Side-chain requirements for a minibinder against a GFA family protein

An arginine projects from a loop at the edge of this binding site, offering a positive charge, a long aliphatic stem and a backbone available for hydrogen bonds. It belongs to the target, a GFA family protein from Pseudomonadota, whose partner here is a three-helix minibinder of 65 residues. All structures and binding effects described come from calculation, not experiment.

Target sequence: MPHTHHGACQCGTVRFEISGAFDCFFLCHCARCRKDTGSAHAANLFSTTATITWASGQDNITTYKVPNTRHEKSFCRTCGSAVPGLQMDGALLVVPAGSLDSAIDIRPNAHICCADRAGWDSNLQDVPSMDGLPG

Starting binder sequence: GLSEETKKDIRFAKVLIYLEIIEHPEKYPKDEEAKELAKIILEKDQIFPEAKKFAEDYAERIKNQ

Backbone model:
């Protein structure tokens, strides 16, 4: 039914709306995505048909292109939060799942690039879970 | 006409093609050549069957995970 999602960077300078459907949702464990996020994997939604409207702060976005790849990282230059970007000359909308404030009604399709998984990332499901901070 | 399910599979395949190009530039031409390849894949039936096969194989692997 509705295909509208809203998101923002942490400081609120960059705000956006996504109109349309996401085609897939991947958790990518490659070395570039680990560097990009400082974490085990990136979590991105992808669309070839959805459009993005910048409600504010588009001019506060910095994009870094990883050398010798076509991978790009877009982020708010004030707070560092990852924000959506258009790759492949606008053909591919890439949306960090964590940048969305709206509920995401699809689940990740797969973990990808697991051959590059960080050593500490193995068997994370076996690590104890706590509802709050330790202690 | 294609079914809505088939249309979704095609869009999924397009994303996989773009991700392959993004992640493995050494296998594919530089920016302008990669754009032309993506255009050919999206617009030409002869190249699209290979991309469709890739997407179908991927979908089958997902079902078995």
């Amino acid at each position: 039914m509705p295909h509208t999602h809203h998101g923002a960077c942490q400081c609120g300078t960059v705000r956006f709306e996504i109109s349309g459907a996401f085609d897939c949702f991947f958790l990518c464990h490659c070395a570039r995505c680990r560097k990009d996020t400082g974490s085990a994997h990136a979590a991105n939604l992808f669309s070839t048909t959805a459009t993005i409207t910048w409600a504010s702060g588009q001019d506060n976005i910095t994009t870094y292109k990883v050398p010798n790849t076509r991978h790009e990282k877009s982020f708010c230059r004030t707070c560092g939060s990852a924000v959506p970007g258009l790759q492949m000359d606008g053909a591919l909308l890439v949306v960090p799942a964590g940048s969305l404030d709206s509920a995401i009604d699809i689940r990740p399709n797969a973990h990808i690039c697991c051959a590059d998984r960080a050593g500490w990332d193995s068997n994370l499901q076996d690590v104890p879970s706590m509802d709050g901070l330790p202690g | 006409g294609l079914s809505e399910e088939t249309k979704k599979d095609i869009r999924f395949a397009k994303v996989l093609i773009y991700l392959e190009i993004i992640e493995h530039p050494e296998k594919y031409p530089k920016d302008e050549e990669a754009k032309e390849l993506a255009k050919i894949i999206l617009e030409k039936d002869q190249i699209f069957p290979e991309a469709k096969k890739f997407a179908e194989d991927y979908a089958e692997r997902i079902k078995n995970q």

The starting design is the current lead at the outset. On its first helix, Phe12, Val15, Leu16, Tyr18 and Leu19 cover a largely nonpolar patch that includes the target's Cys24, Phe26, Phe46, Met88 and Leu92, while binder Ile21 and Ile22 meet the loop arginine, Arg70. Binder Arg11, Glu23 and Lys35 form salt bridges with the target's Asp23, Arg32 and Asp89, respectively. Mutations always refer to the binder.

1. The candidate carrying L19M and P25L is predicted to bind far worse. In the current lead, Leu19 rests against the target's Phe26 and Phe46, and Pro25, in a loop, meets the target's Thr69. The candidate cannot be placed reliably, so any explanation is tentative: flexible methionine may fit the rings less well, or removing proline may loosen the loop.

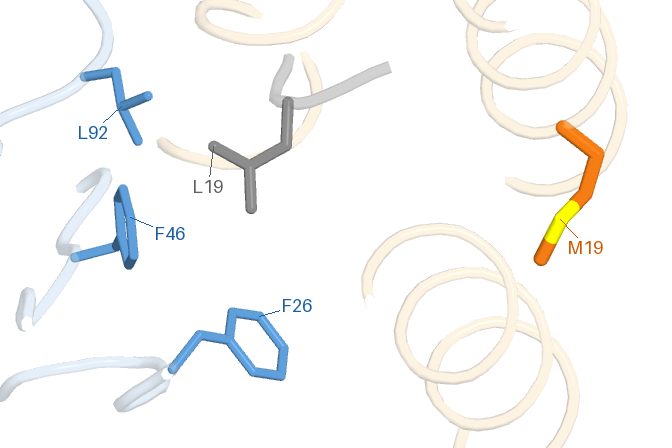
L19M, laid onto the earlier pose, with the old side chain in gray, the new one in orange and the target's Phe26, Phe46 and Leu92 in blue. Only one of the repeated predictions is pictured each time, with dashes for its possible hydrogen bonds; a bond that most other predictions lack is treated as absent in the text.

2. Together, I22V, D31N and A38V are predicted to weaken binding. Binder Ile22 shares a backbone hydrogen bond with the target's Arg70 and also touches its His71, Gln87 and Met88, whereas positions 31 and 38 have no consistent partner. The shorter valine may underfill this space, but no dependable pose is available to confirm it.

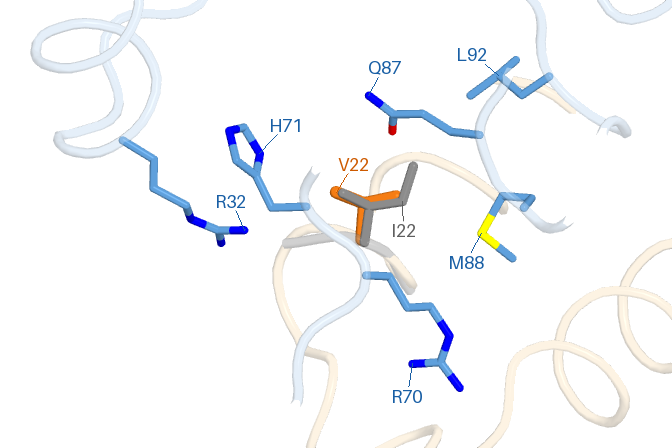
I22V among the target's Arg70, His71, Gln87 and Met88.

3. V15K with I62S is strongly disfavored by the calculation. Binder Val15 sits among the target's Cys24, Phe46 and Leu92, where burying a lysine's charge would probably be costly. Binder Ile62, on the third helix, has no lasting contact with the target, though serine there could affect the fold. The candidate's placement is uncertain.

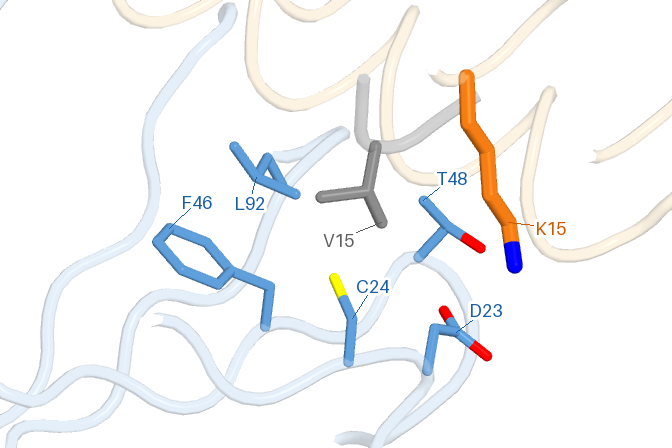
V15K, laid onto the earlier pose, beside the target's Cys24, Phe46 and Leu92.

4. Predicted binding is much weaker with V15H and K35F, and no trustworthy pose emerges. Histidine brings bulk and polarity to the valine's nonpolar niche, while phenylalanine cannot reproduce the salt bridge from binder Lys35 to the target's Asp89. Both substitutions of Val15 are consistent with a need for a compact hydrophobic residue, although neither is tested alone.

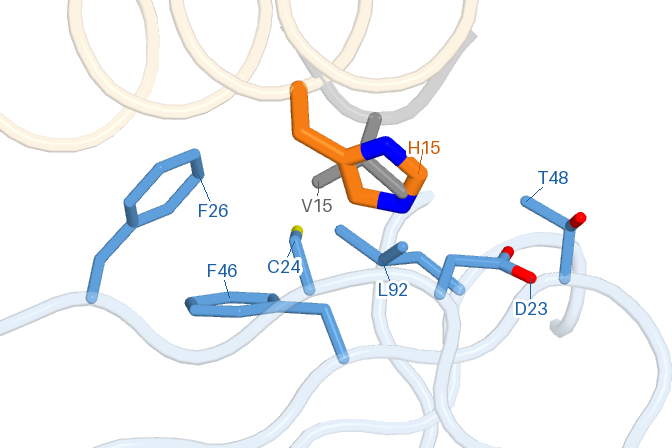
V15H near the target's Cys24, Phe26, Phe46 and Leu92.

5. The combination of R11V, Y18E and A34L is predicted to be highly deleterious. It removes the arginine paired with the target's Asp23 and puts a carboxylate where binder Tyr18 covers the target's Thr48, Met88, Ala91 and Leu92. Position 34 has no regular partner. Either change of charge could be costly, but the new complex is too uncertain to interpret.

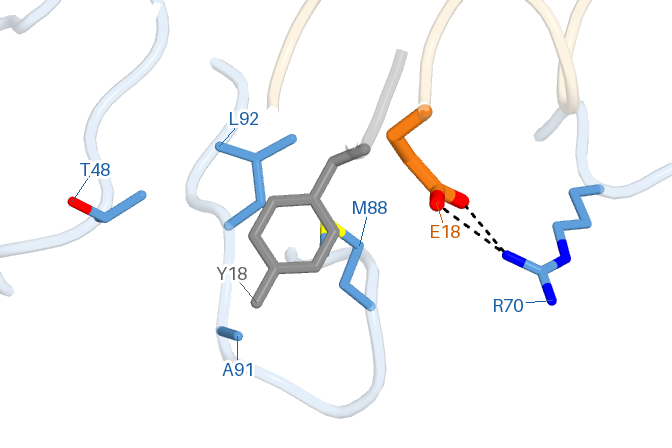
Y18E facing the target's Thr48, Met88, Ala91 and Leu92.

6. With L19Y and A38V, the candidate is predicted to bind worse. Tyrosine may be too large or polar for the place binder Leu19 occupies against the target's Phe26 and Phe46. The pose is unresolved, however, and A38V could contribute even though the original alanine does not consistently reach the target.

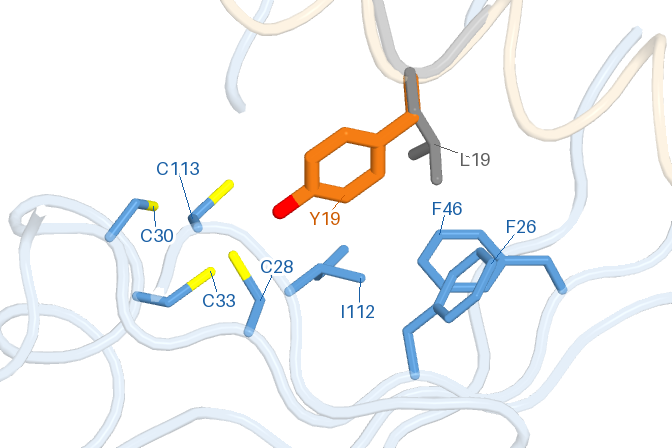
L19Y with surrounding target residues, including Phe26, Phe46, Ile112 and Cys113.

7. F12K and Y18I are predicted to strengthen binding greatly, and this candidate becomes the current lead. Binder Lys12 keeps the phenylalanine's contact with the target's Cys24 but not with Phe26, and Ile18 retains only the target's Leu92 among the tyrosine's partners. Elsewhere, binder Leu19 reaches Leu92, and binder Ile21 and Tyr28 gain backbone-mediated hydrogen bonds with the target's Arg70, although Ile21 leaves the target's Met88 and Pro25 leaves its Thr69. Removing the rings may let the helix settle more favorably; neither mutation can be credited separately.

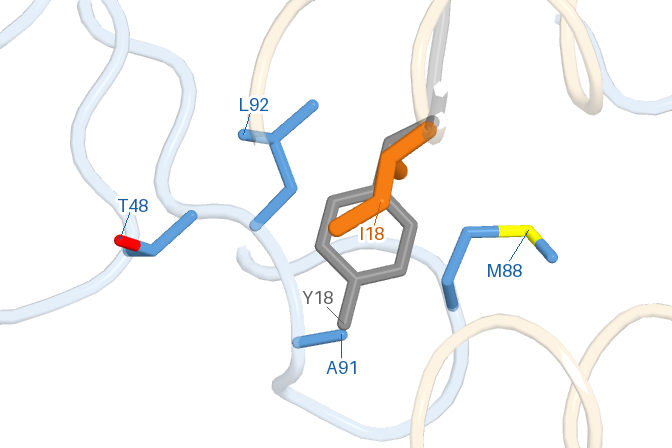
Y18I beside the target's Thr48, Met88, Ala91 and Leu92.

8. Introducing E23H, Y28D and L42H makes predicted binding far weaker. Binder His23 touches the target's Cys113 in place of the salt bridge to its Arg32. Binder Asp28 loses the hydrogen bond to the target's Arg70, and His42 loses the leucine's contacts with the target's Thr48 and Ala91. A salt bridge that the current lead makes from Asp31 to Arg70 also disappears, so the penalty may have several sources.

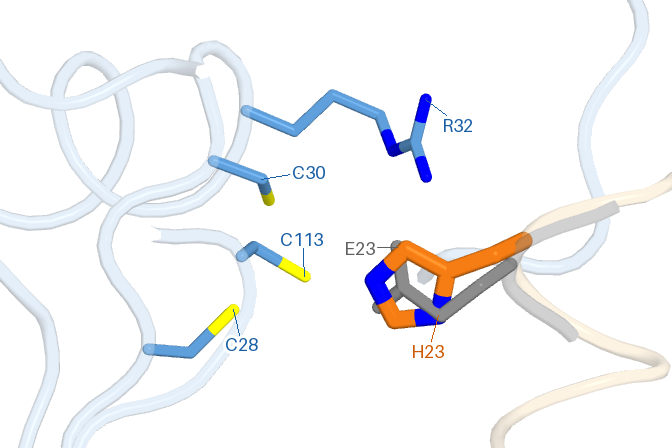
E23H near the target's Cys30, Arg32 and Cys113.

9. The calculation strongly disfavors K12G, E23D and L42D together. The aspartate at binder position 23 still pairs with the target's Arg32, but Gly12 gives up the target's Cys24, and Asp42 only grazes the target's Thr48 and Ala91. Plausible costs are a glycine destabilizing the first helix and a charge replacing nonpolar contact on the second.

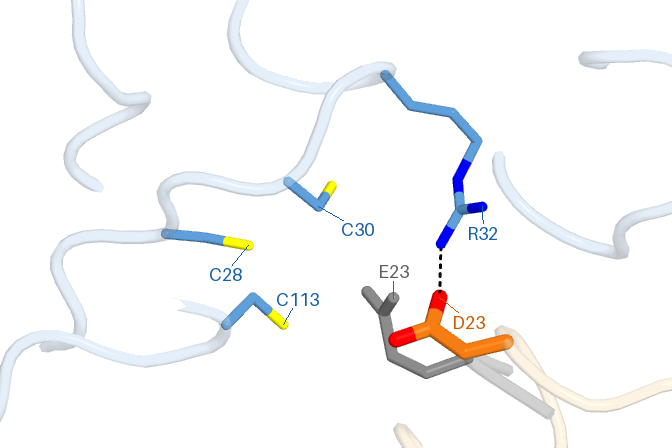
E23D alongside the target's Cys30, Arg32 and Cys113.

10. E20Y, K35Y and E43K are jointly predicted to be beneficial, and all pass into the current lead. Binder Tyr35 lies against the target's Met88 and Asp89, as the lysine does, but without the salt bridge. Positions 20 and 43 have no persistent target partner before or after. Binder Ile18 and Ile21 now reach Met88 while Ala38 leaves it, so a better fit around this methionine may contribute.

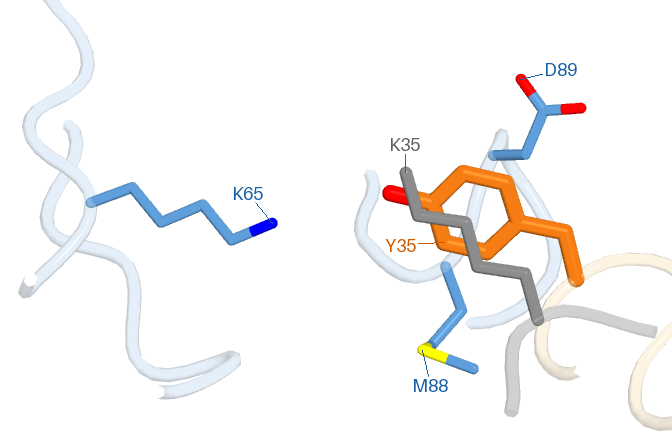
K35Y with the target's Lys65, Met88 and Asp89.

11. Q46L alone is predicted to strengthen binding and is carried forward. Neither glutamine nor leucine at this binder loop position engages the target consistently. Binder Ile21 even loses its hydrogen bond to the target's Arg70, and Ile62 parts from the target's Ile112 and Cys113. The contacts do not explain the gain.

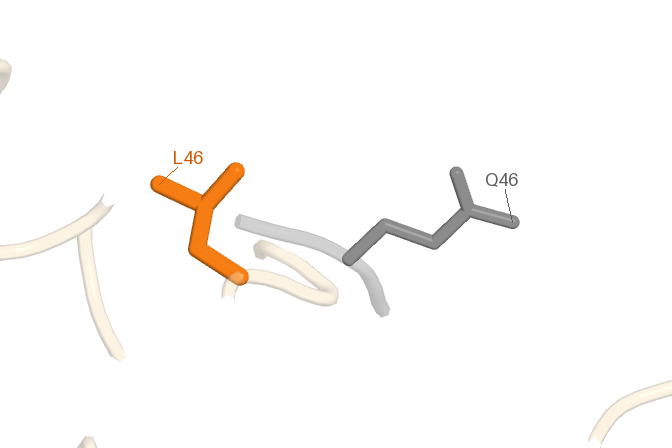
Q46L, with the old binder laid onto the new pose and no target residue near enough to draw.

12. The candidate with R11A and I22L is predicted to bind much worse. Binder Ala11 still touches the target's Asp23 but cannot form the salt bridge. Binder Leu22 keeps the target's Arg70 and Met88 as neighbors and adds His71. The lost charge pair is the more visible explanation, although altered branching at position 22 may also matter.

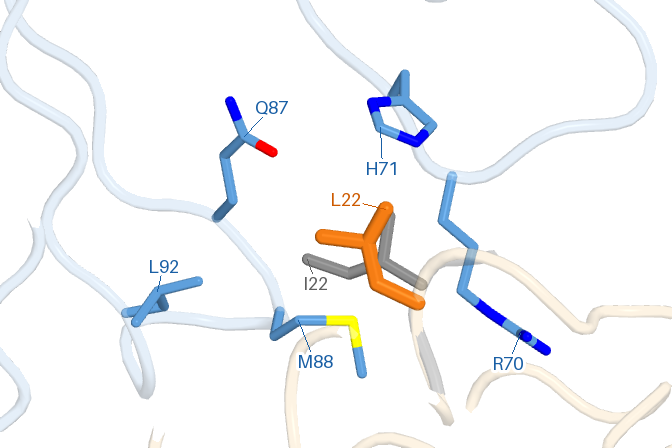
I22L among the target's Arg70, His71 and Met88.

13. K14H with E23V is predicted to weaken binding sharply. Binder His14 loses the lysine's marginal contact with the target's Thr48. Binder Val23 meets the target's Cys30 and Cys113 and makes a backbone hydrogen bond to its Arg32, but the salt bridge is gone. The binder also shifts, drawing its Val15 and Ile18 off the target's Leu92, which suggests that the glutamate may help position the helix.

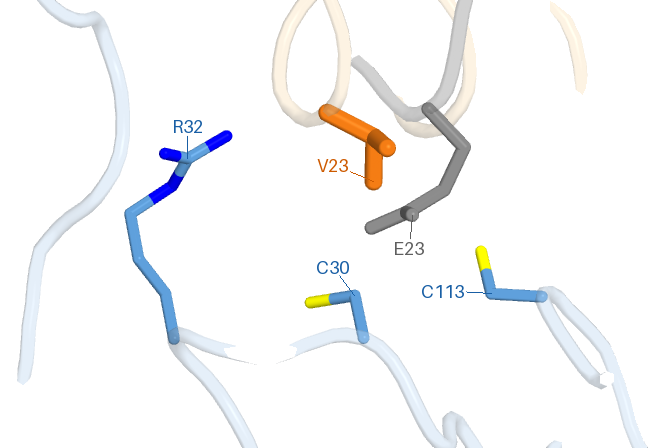
E23V near the target's Cys30, Arg32 and Cys113, with the old binder laid onto the new pose.

14. Pairing D31V with Y35D is predicted to be strongly deleterious. Binder position 31 loses its salt bridge to the target's Arg70, and position 35 disengages from the target's Met88 and Asp89, with nothing gained elsewhere. The new aspartate may also be repelled by Asp89.

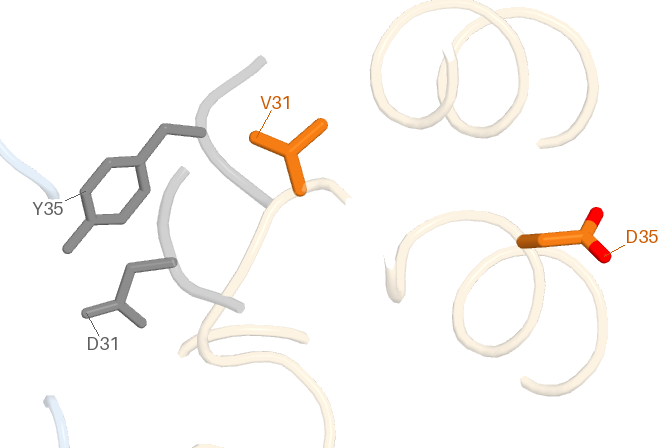
Y35D and D31V, with the old binder laid onto the new pose and no target residue within drawing distance.

15. With D31Y as the only mutation, predicted binding is far weaker. The tyrosine finds no stable partner to replace the salt bridge with the target's Arg70. Binder Tyr28 loses its hydrogen bond to that arginine as Ile21 gains one, and binder Ile21 and Tyr35 leave the target's Met88. This isolates binder Asp31 as important, probably because its charge holds the arginine where neighboring residues can engage it.

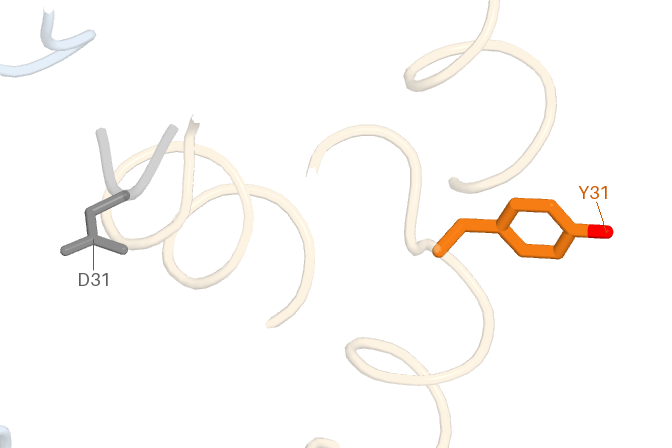
D31Y, with the old binder laid onto the new pose and no target residue close enough to show.

16. K12I, I22V and Y28I are heavily disfavored by the calculation. In the current lead, Lys12 contacts the target's Cys24, Ile22 lies against the target's Arg70 and Met88, and Tyr28 hydrogen-bonds to that arginine. The candidate has no reliable pose. Valine may again be too short at position 22, but the accompanying mutations prevent a firm assignment.

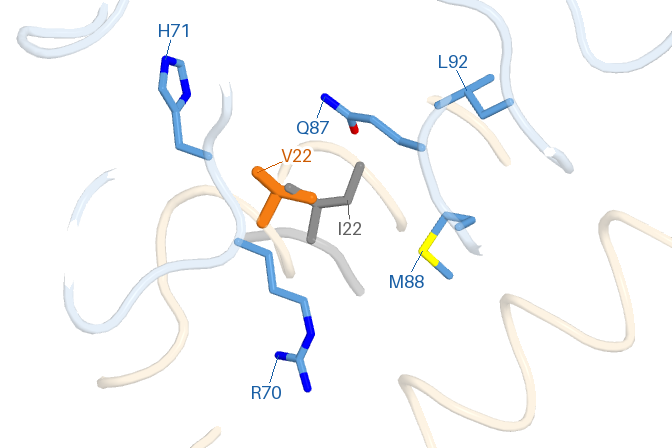
I22V beside the target's Arg70, His71, Met88 and Leu92.

17. A candidate combining P25E, P29E and Y35V is predicted to bind far worse. Both binder prolines only skim the target's Arg70 loop. Binder Glu25 gains a salt bridge and a hydrogen bond to Arg70, but Glu29 and Val35 lack consistent partners. The binder moves, breaking the links from its Glu23 and Tyr28 to the target's Arg32 and Arg70. The new charge pair apparently cannot offset these losses or a possibly looser loop.

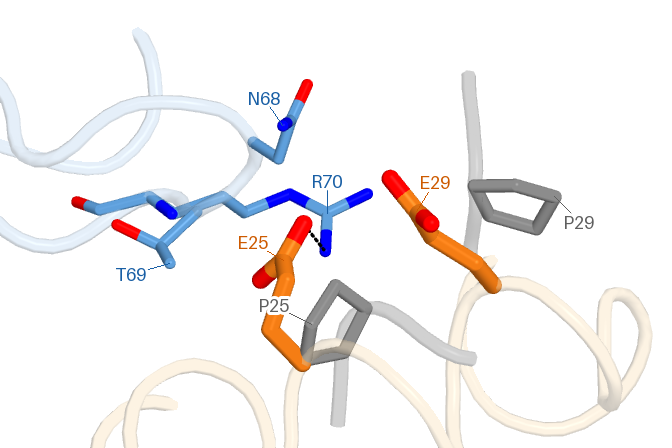
P25E and P29E near the target's Asn68, Thr69 and Arg70.

18. Y35K, which restores the starting residue, is predicted to weaken binding greatly. The lysine still touches the target's Met88 and Asp89 and recovers the salt bridge to the latter, yet binder Ile18 and Ile21 both lose Met88. A charge here may disturb nonpolar packing around the methionine by more than the salt bridge repays.

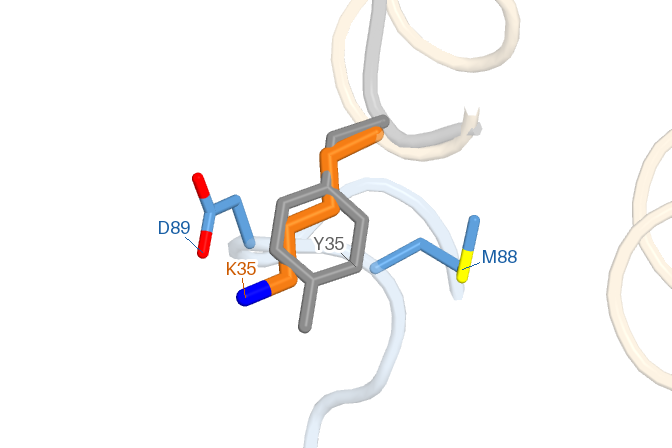
Y35K against the target's Met88 and Asp89.

19. Y35N is predicted to be roughly neutral, and the current lead keeps its tyrosine. Asparagine preserves the contacts with the target's Met88 and Asp89, and binder Ala38 also reaches the methionine. An aromatic ring therefore seems dispensable. Unlike lysine, aspartate or valine, both tolerated residues are polar but uncharged.

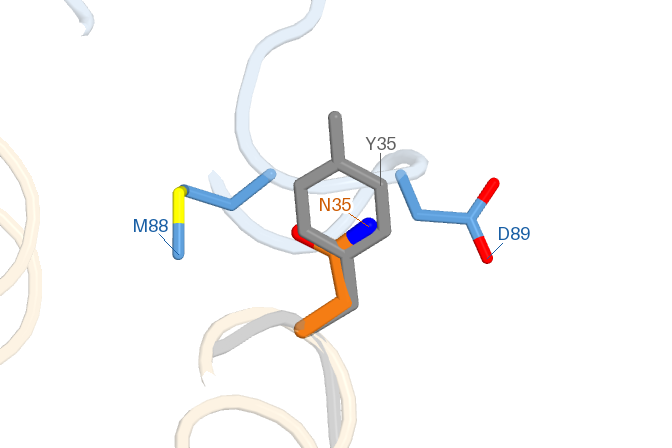
Y35N next to the target's Met88 and Asp89.

The best design overall is candidate 11, which carries F12K, Y18I, E20Y, K35Y, E43K and Q46L. It is predicted to bind far better than the starting design, and its interface is modelled with confidence.

Final binder sequence: GLSEETKKDIRKAKVLIILYIIEHPEKYPKDEEAYELAKIILKKDLIFPEAKKFAEDYAERIKNQ

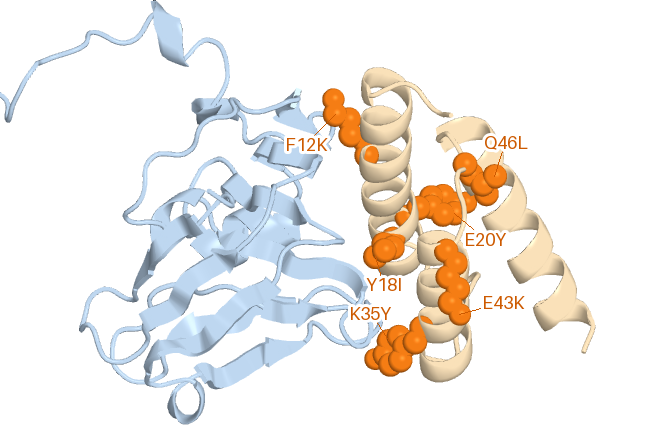
The whole final complex, with the target in pale blue, the binder in pale orange and side chains that differ from the start as orange spheres.

The predictions favor an aliphatic face on the binder's first helix, with Val15, Leu16, Ile18, Leu19, Ile21 and Ile22 covering the target's Phe26, Phe46, Met88 and Leu92. Binder Leu42 extends this surface to the target's Thr48 and Ala91. Lysine at 12 and isoleucine at 18 are jointly preferred to the original aromatics, and leucine at 46 is favored for reasons the contacts leave open.

Around that core, the calculation favors complementary charges. The clearest case is binder Asp31 against the target's Arg70. Binder Arg11 and Glu23, facing the target's Asp23 and Arg32, have support only from combined mutations, and the bridge from binder Lys39 to the target's Asp89 is untested. Position 35 is best served by an uncharged polar residue such as tyrosine or asparagine. The predictions argue against lysine there and against losing the acid at 31. With less certainty, they also disfavor polar or charged residues at 15, 18 and 42, reshaped side chains at 19 and 22, and replacement of the binder's Pro25 and Pro29.